# Designing a minibinder for a BrnT family toxin

The target is a BrnT family toxin from Luteibacter.

Target sequence: MAIHFEWDETKALANKAKHGVSFRSALAVFLDAHALDRHDKGDHTEDRFVTLGLVQGYLLVVVYTLRHDAVRLISAREATRHEAIPYWKHRSIHARP

Starting binder: MNIIRIPRIADDLTLEVLDEDDVERTLPVTLADDTVTAEVPDSIRVRTSATDRPDGSILVRVLARTRDGQELALPAYVEPQ

Folding the sequences together gives this model.
Amino acid sequence: MAIHFEWDETKALANKAKHGVSFRSALAVFLDAHALDRHDKGDHTEDRFVTLGLVQGYLLVVVYTLRHDAVRLISAREATRHEAIPYWKHRSIHARP
Amino acid sequence: MNIIRIPRIADDLTLEVLDEDDVERTLPVTLADDTVTAEVPDSIRVRTSATDRPDGSILVRVLARTRDGQELALPAYVEPQ
Repeated sequence: MAIHFEWDETKALANKAKHGVSFRSALAVFLDAHALDRHDKGDHTEDRFVTLGLVQGYLLVVVYTLRHDAVRLISAREATRHEAIPYWKHRSIHARP
Repeated sequence: MNIIRIPRIADDLTLEVLDEDDVERTLPVTLADDTVTAEVPDSIRVRTSATDRPDGSILVRVLARTRDGQELALPAYVEPQ
């Protein structure tokens, strides 16, 4: 058994139409050990996480929740040029003593 | 001593973190019904995946590996204690 991924198919189609990013392809963000994470504590009933990670040469911003036995995707889009700056800066300035 | 706590997303899990030298460090884990708790020894300087820590906690990417061989990186907090 593996970690379970889930999403609303209607939202996945809307996301693809709006952003050009399929949720299935966005799953690869969870293979990027160097991704940047943010905890979005808005007024949601569940905490959301926002991950900026590299997928097949593109930086994506993926929003999701962590549930008991699943990761539920909410949205996925390509990062803007401004958003990409901290990803590359963090990866390039990590010192090795 | 610090700990990491994540939901128990599989029956058996190994957890690794990156240290500040990008070396993967396997953490000792305790499995409970709904939670996996990992100990982060003081000797490991864990690489943060976040830019802010408003409550002094550290958000990190945890590399979870299942018995089936899947490997996924997920966010988790490193809590002092």

All structures and binding effects described here come from computation, and none has been measured.

## Mutant 1

Q: What do T51D and Y77W do to the starting binder?

A: Predicted binding is essentially unchanged, so the start remains the running best. On binder strand 6, Y77 lies against the target's H39 and hydrogen-bonds to it. The larger W77 loses that bond but reaches target F49, perhaps an even trade. Loop residue D51 only grazes target P86.

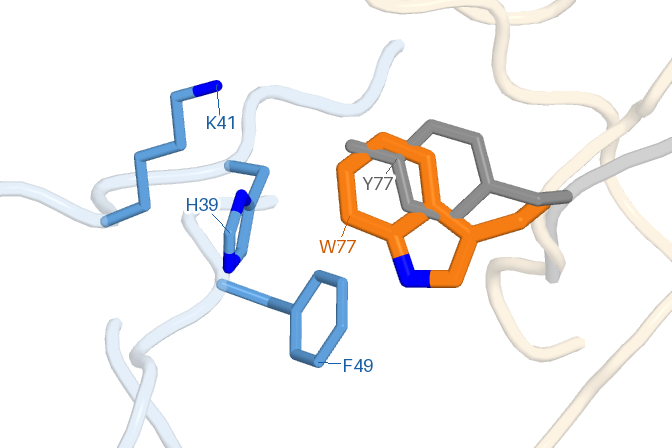
Y77W beside target H39, K41 and F49, with the old side chain gray, the new one orange and target residues blue. Throughout, dashed lines are the polar contacts of just the one model drawn; a bond that most other predictions lack is treated as absent in the text.

## Mutant 2

Q: How does the starting binder respond to D19T and A73N?

A: The pair is predicted to boost binding, and this mutant becomes the running best. Binder A73, on strand 6, pairs backbone to backbone with target F30. N73 keeps that link, adds a hydrogen bond to the F30 backbone, as an amide side chain readily can, and rests against target D32 and A33. Position 19 makes no lasting target contact either way, so N73 is the likelier contributor, though it is not tested alone.

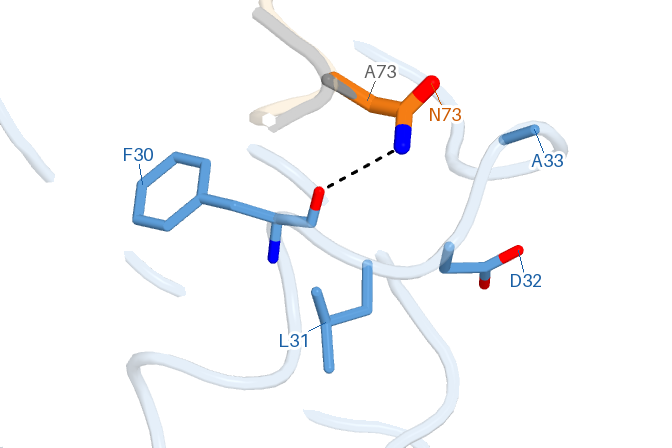
A73N with target F30, L31, D32 and A33.

## Mutant 3

Q: What follows from adding I6P, E20L and D55L?

A: Much weaker binding is predicted, with no reliable docking, and the running best stands. Binder I6 normally touches target L66 from strand 1, which proline could distort because it lacks a backbone NH. D55L removes a loop's salt bridge to target K41, while E20 only skims target H94. Their separate effects are unknown.

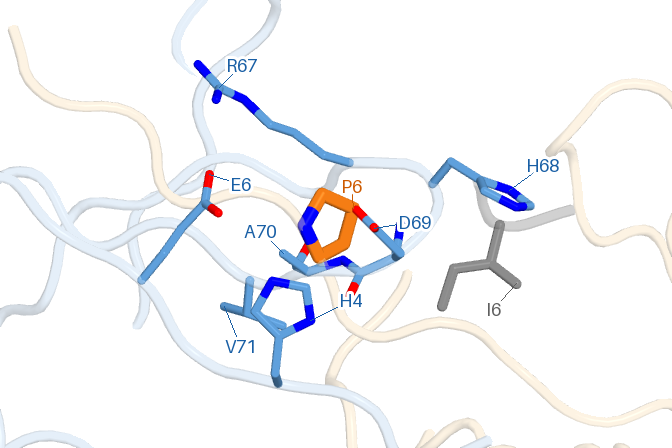
I6P, overlaid on the earlier pose, near target H4, E6 and R67 to V71.

## Mutant 4

Q: How do R8T, D33Q and E71V fare?

A: They are predicted to diminish binding sharply and are dropped. Binder loop residue R8 lies against target H68, whereas the shorter T8 hydrogen-bonds to the target backbone at R67 and H68. Positions 33 and 71 have little contact before or after. Elsewhere, binder I9 leaves target I3 and binder L72 leaves target F30, so lost hydrophobic contact may outweigh the polar gain.

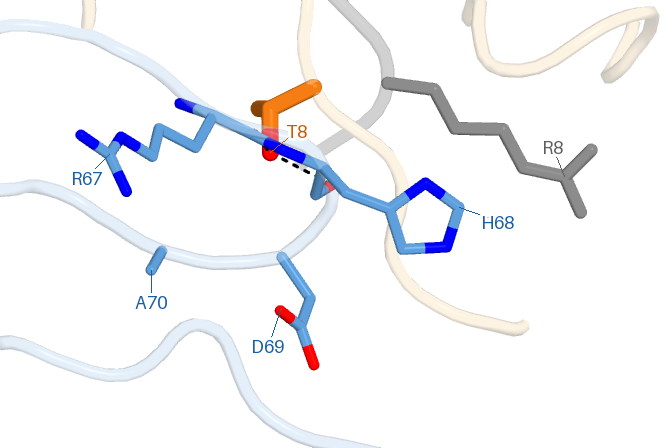
R8T with target R67, H68, D69 and A70.

## Mutant 5

Q: What is the effect of R61I, D68Y and L72F?

A: This mutant is predicted to bind far more weakly, without a dependable placement, and is set aside. On binder strand 5, R61 forms a salt bridge with target D37 that isoleucine cannot make. Binder L72 fits against the target's hydrophobic I3, F5 and F30, where a rigid ring may fit poorly. D68 only brushes target M1 and A2.

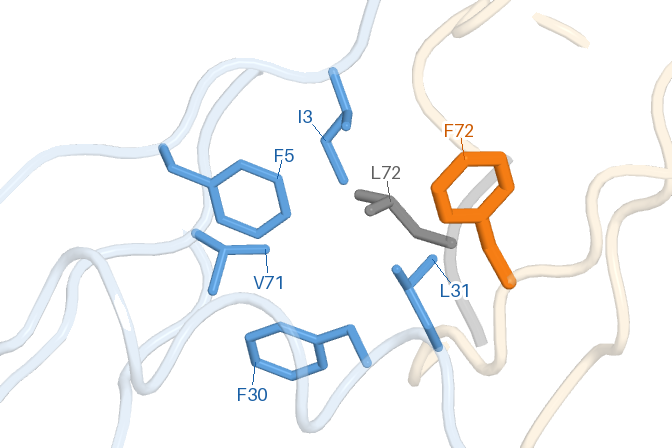
L72F among target I3, F5, F30, L31 and V71.

## Mutant 6

Q: What happens when the running best receives T51D, I58R and Y77W?

A: It is predicted to bind more tightly, and all three substitutions carry forward. W77 trades tyrosine's hydrogen bond to target H39 for one to target D47, while its broad ring lies against H39, D47 and F49. Binder position 51 shifts from target L36 and D37 to R38 and the H39 backbone, and an acid plausibly suits the neighboring arginine.

Position 58 stays clear of the target. Because T51D and Y77W made no difference in mutant 1, the gain may depend on R58, the substitutions from mutant 2, or both.

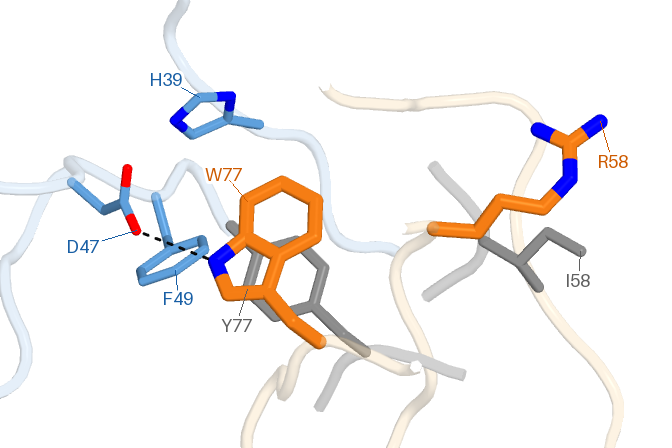
Y77W and I58R, shown with target H39, D47 and F49.

## Mutant 7

Q: Where do P7L, D22F and L59Y lead?

A: Predicted binding falls steeply and no convincing complex forms, so mutant 6 remains the running best. Binder P7 sits against target L66 and R67, and leucine gives up its backbone rigidity. On strand 5, L59 meets target D37, R38 and F49, where tyrosine may be too bulky. D22 is only marginally in touch with target H94 and R96.

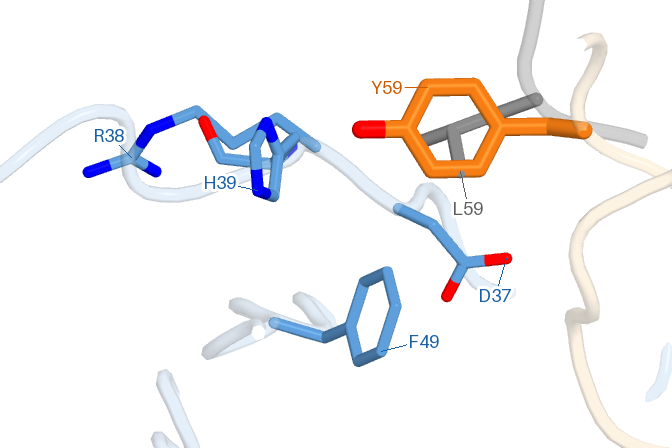
L59Y, superimposed on the earlier pose, with target D37, R38, H39 and F49.

## Mutant 8

Q: What do D52R and L63F do?

A: Together they are predicted to diminish binding, and neither is kept. Binder loop residue D52 holds target K41 through a salt bridge and a backbone hydrogen bond. R52 loses both, as might be expected of a positive charge facing lysine. F63 gains a contact with target A33 that L63 lacks, apparently too little to compensate.

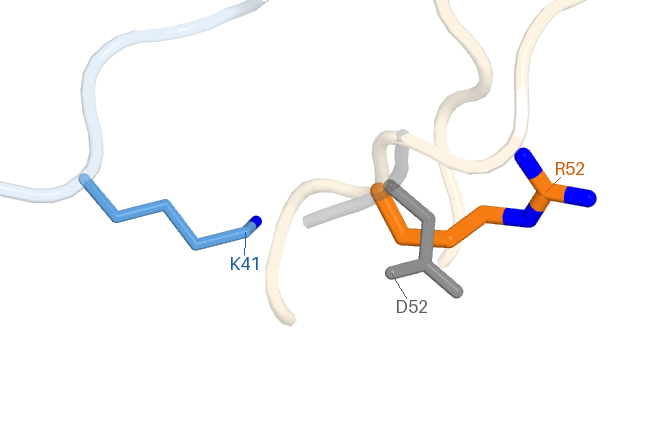
D52R and target K41.

## Mutant 9

Q: How does the binder fare with R61N and Q70K?

A: The prediction is for much weaker binding, leaving the running best in place. Binder R61 hydrogen-bonds to the target backbone at D32 and A35 and pairs with the charge of D37. The short, neutral N61 manages only a hydrogen bond to D37. On strand 6, Q70 rests on target I3 and bonds to its backbone, whereas K70 hardly reaches it. Either loss could matter.

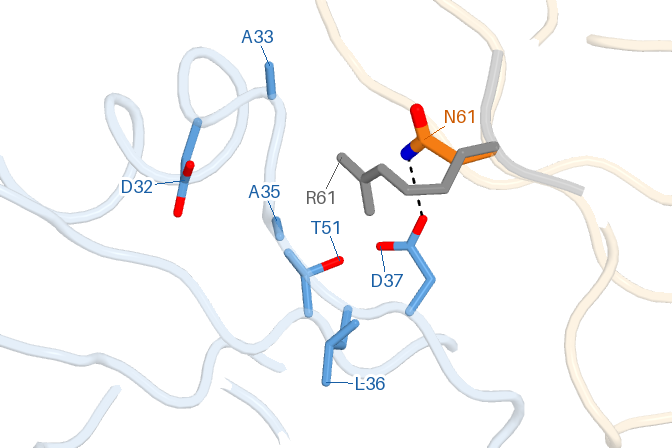
R61N with target D32, A33, A35, L36, D37 and T51.

## Mutant 10

Q: What comes of I6F and R47T?

A: A large drop in binding is predicted, and the pair is discarded. Despite its size, binder F6 loses most of the contact I6 has with target L66, suggesting that shape matters here. In a binder loop, T47 still touches target H94 but lacks arginine's hydrogen bond to it. Binder R8 also loses its backbone link to target D69.

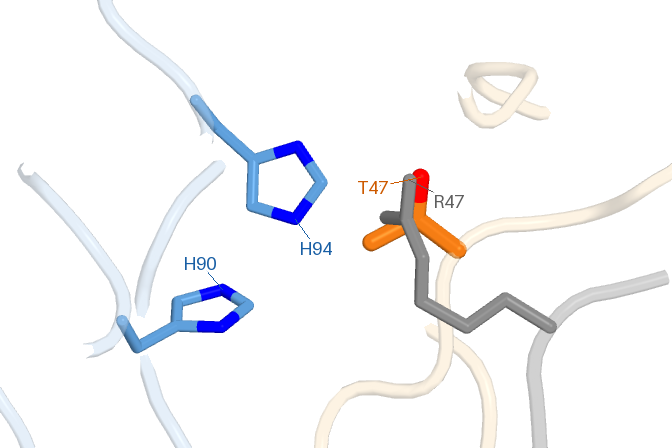
R47T near target H90 and H94.

## Mutant 11

Q: What is the result of L72Q and L74I?

A: They are predicted to diminish binding severely, leaving the docking uncertain, and are not adopted. Q72 brings a polar amide to the site facing target I3, F5 and F30. Binder L74 also leans on F30, and isoleucine branches differently. With mutant 5, this suggests that position 72 needs leucine's shape as well as its hydrophobicity, although neither mutant isolates it.

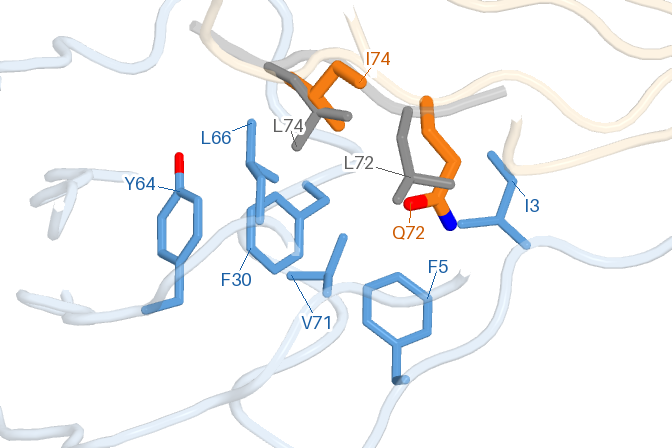
L72Q and L74I with target I3, F5, F30, Y64, L66 and V71.

## Mutant 12

Q: How do I9V, R47Y and D68V affect the running best?

A: The mutant is predicted to bind more weakly and is not retained. These binder loop substitutions add some contact: V9 keeps target I3 and gains L66, while V68 settles against target A2. However, Y47 touches target H94 without arginine's hydrogen bond, and binder D51 and D52 lose their hydrogen bonds to target H39 and K41. Those losses may outweigh the gains.

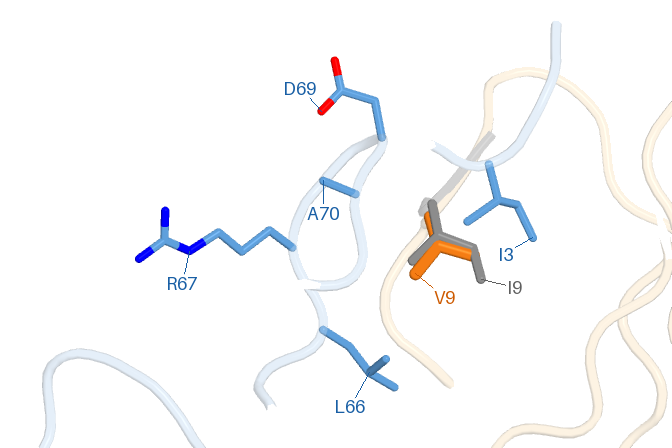
I9V with target I3, L66, R67, D69 and A70.

## Mutant 13

Q: What happens with D22G, N73A and P75L?

A: Binding is predicted to weaken greatly, with no trustworthy arrangement of the chains, so the running best holds. N73A removes the binder amide that bonds to the target's F30 backbone. Also on strand 6, P75 nestles against target D37, F49 and Y64, a fit leucine may not reproduce. G22 could loosen binder strand 3.

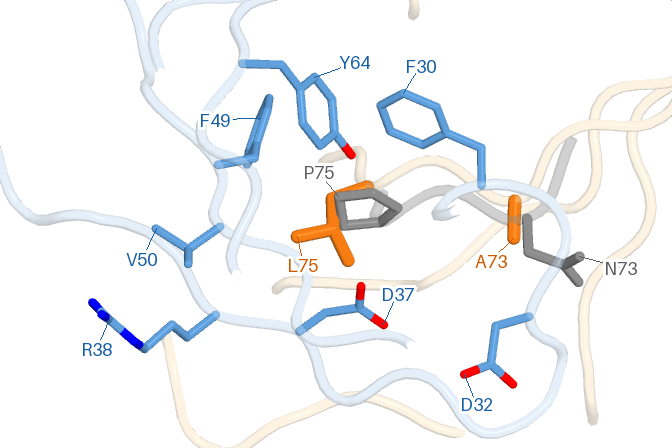
P75L and N73A with target F30, D32, D37, R38, F49, V50 and Y64.

## Mutant 14

Q: What do T19D, R67K and W77Y produce?

A: They yield far weaker predicted binding and are left behind. Binder Y77 regains its hydrogen bond to target H39 but loses tryptophan's contacts with target D47 and F49. Positions 19 and 67 have no persistent target contact in either form. Since mutant 1 showed little difference between the two rings, the contacts at 77 may not explain so large a drop.

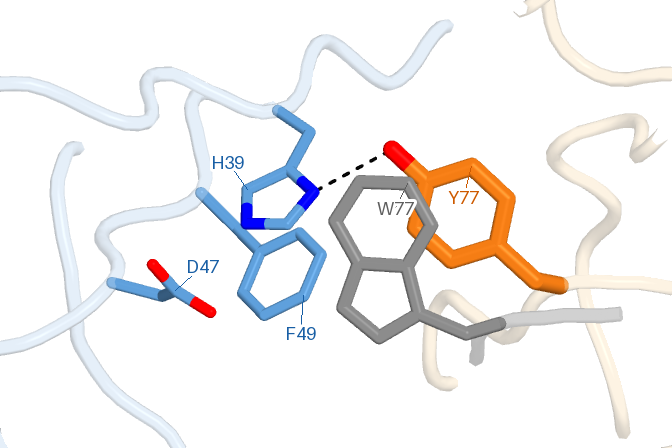
W77Y beside target H39, D47 and F49.

## Mutant 15

Q: How does the binder respond to P7L and A10F?

A: This mutant is predicted to bind much more weakly and finds no credible position on the target, so the running best is unchanged. Leucine again replaces the binder proline next to target L66 and R67. The small loop residue A10 already touches target I3, so phenylalanine may crowd that spot.

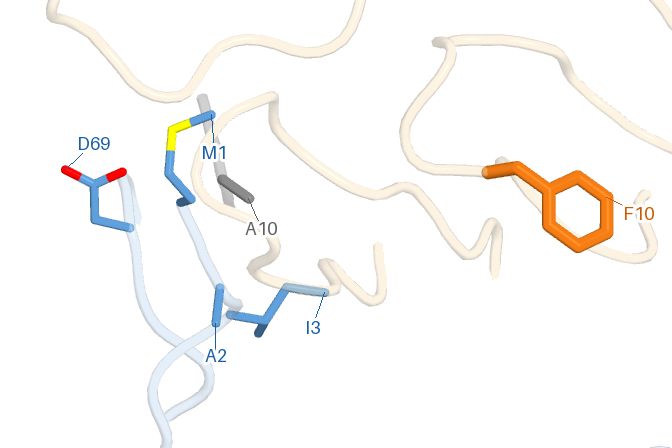
A10F, placed on the earlier pose, with target M1, A2, I3 and D69.

## Mutant 16

Q: What is the effect of P7I and T66D?

A: They are predicted to diminish binding heavily, with the binding mode unresolved, and are not kept. Binder T66 contacts target I3 from strand 5, so aspartate would put a charge beside a hydrophobic side chain. Every mutant replacing P7 loses reliable docking, which suggests proline matters, though each carries other substitutions.

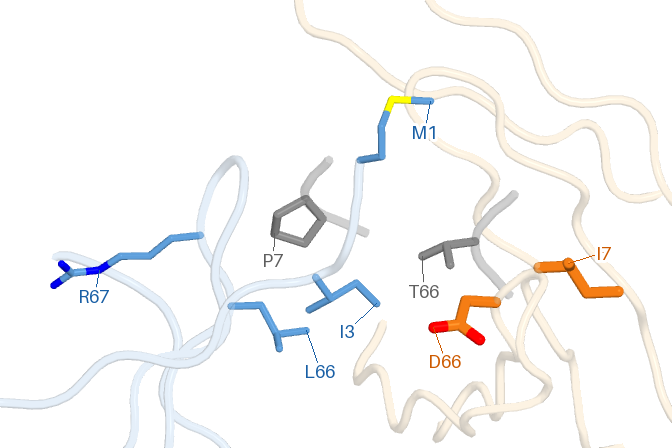
P7I and T66D, overlaid on the earlier pose, with target M1, I3, L66 and R67.

## The final design

Mutant 6 is the best overall. It carries D19T, T51D, I58R, A73N and Y77W, has a confidently modelled interface, and is predicted to bind far more tightly than the start.

Final sequence: MNIIRIPRIADDLTLEVLTEDDVERTLPVTLADDTVTAEVPDSIRVRTSADDRPDGSRLVRVLARTRDGQELNLPAWVEPQ

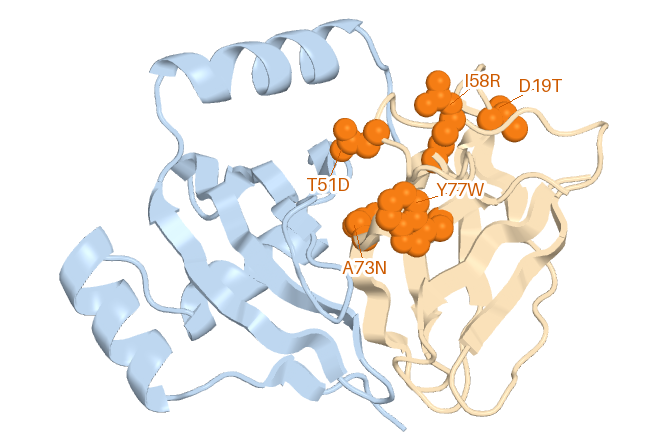
The whole final complex, with the target pale blue, the binder pale orange and side chains that differ from the start as orange spheres.

## What this target wants

Although no substitution is tested alone, the predictions favor close-fitting nonpolar side chains. Binder L72 and L74 cover target F30, with L72 also reaching I3 and F5. Binder I6 and P7 meet target L66, while L59, P75 and the broad W77 ring gather around target F49.

They also favor well-matched polar partners: binder R61 for target D37, D52 for target K41, R47 for target H94, and the amides of Q70 and N73 for the target backbone at I3 and F30.

The predictions argue against replacing the binder prolines at 7 and 75, adding aromatic bulk at 6, 10, 59 or 72, placing a charge or amide at 66 or 72 respectively, and removing the charges that pair with target D37 and K41.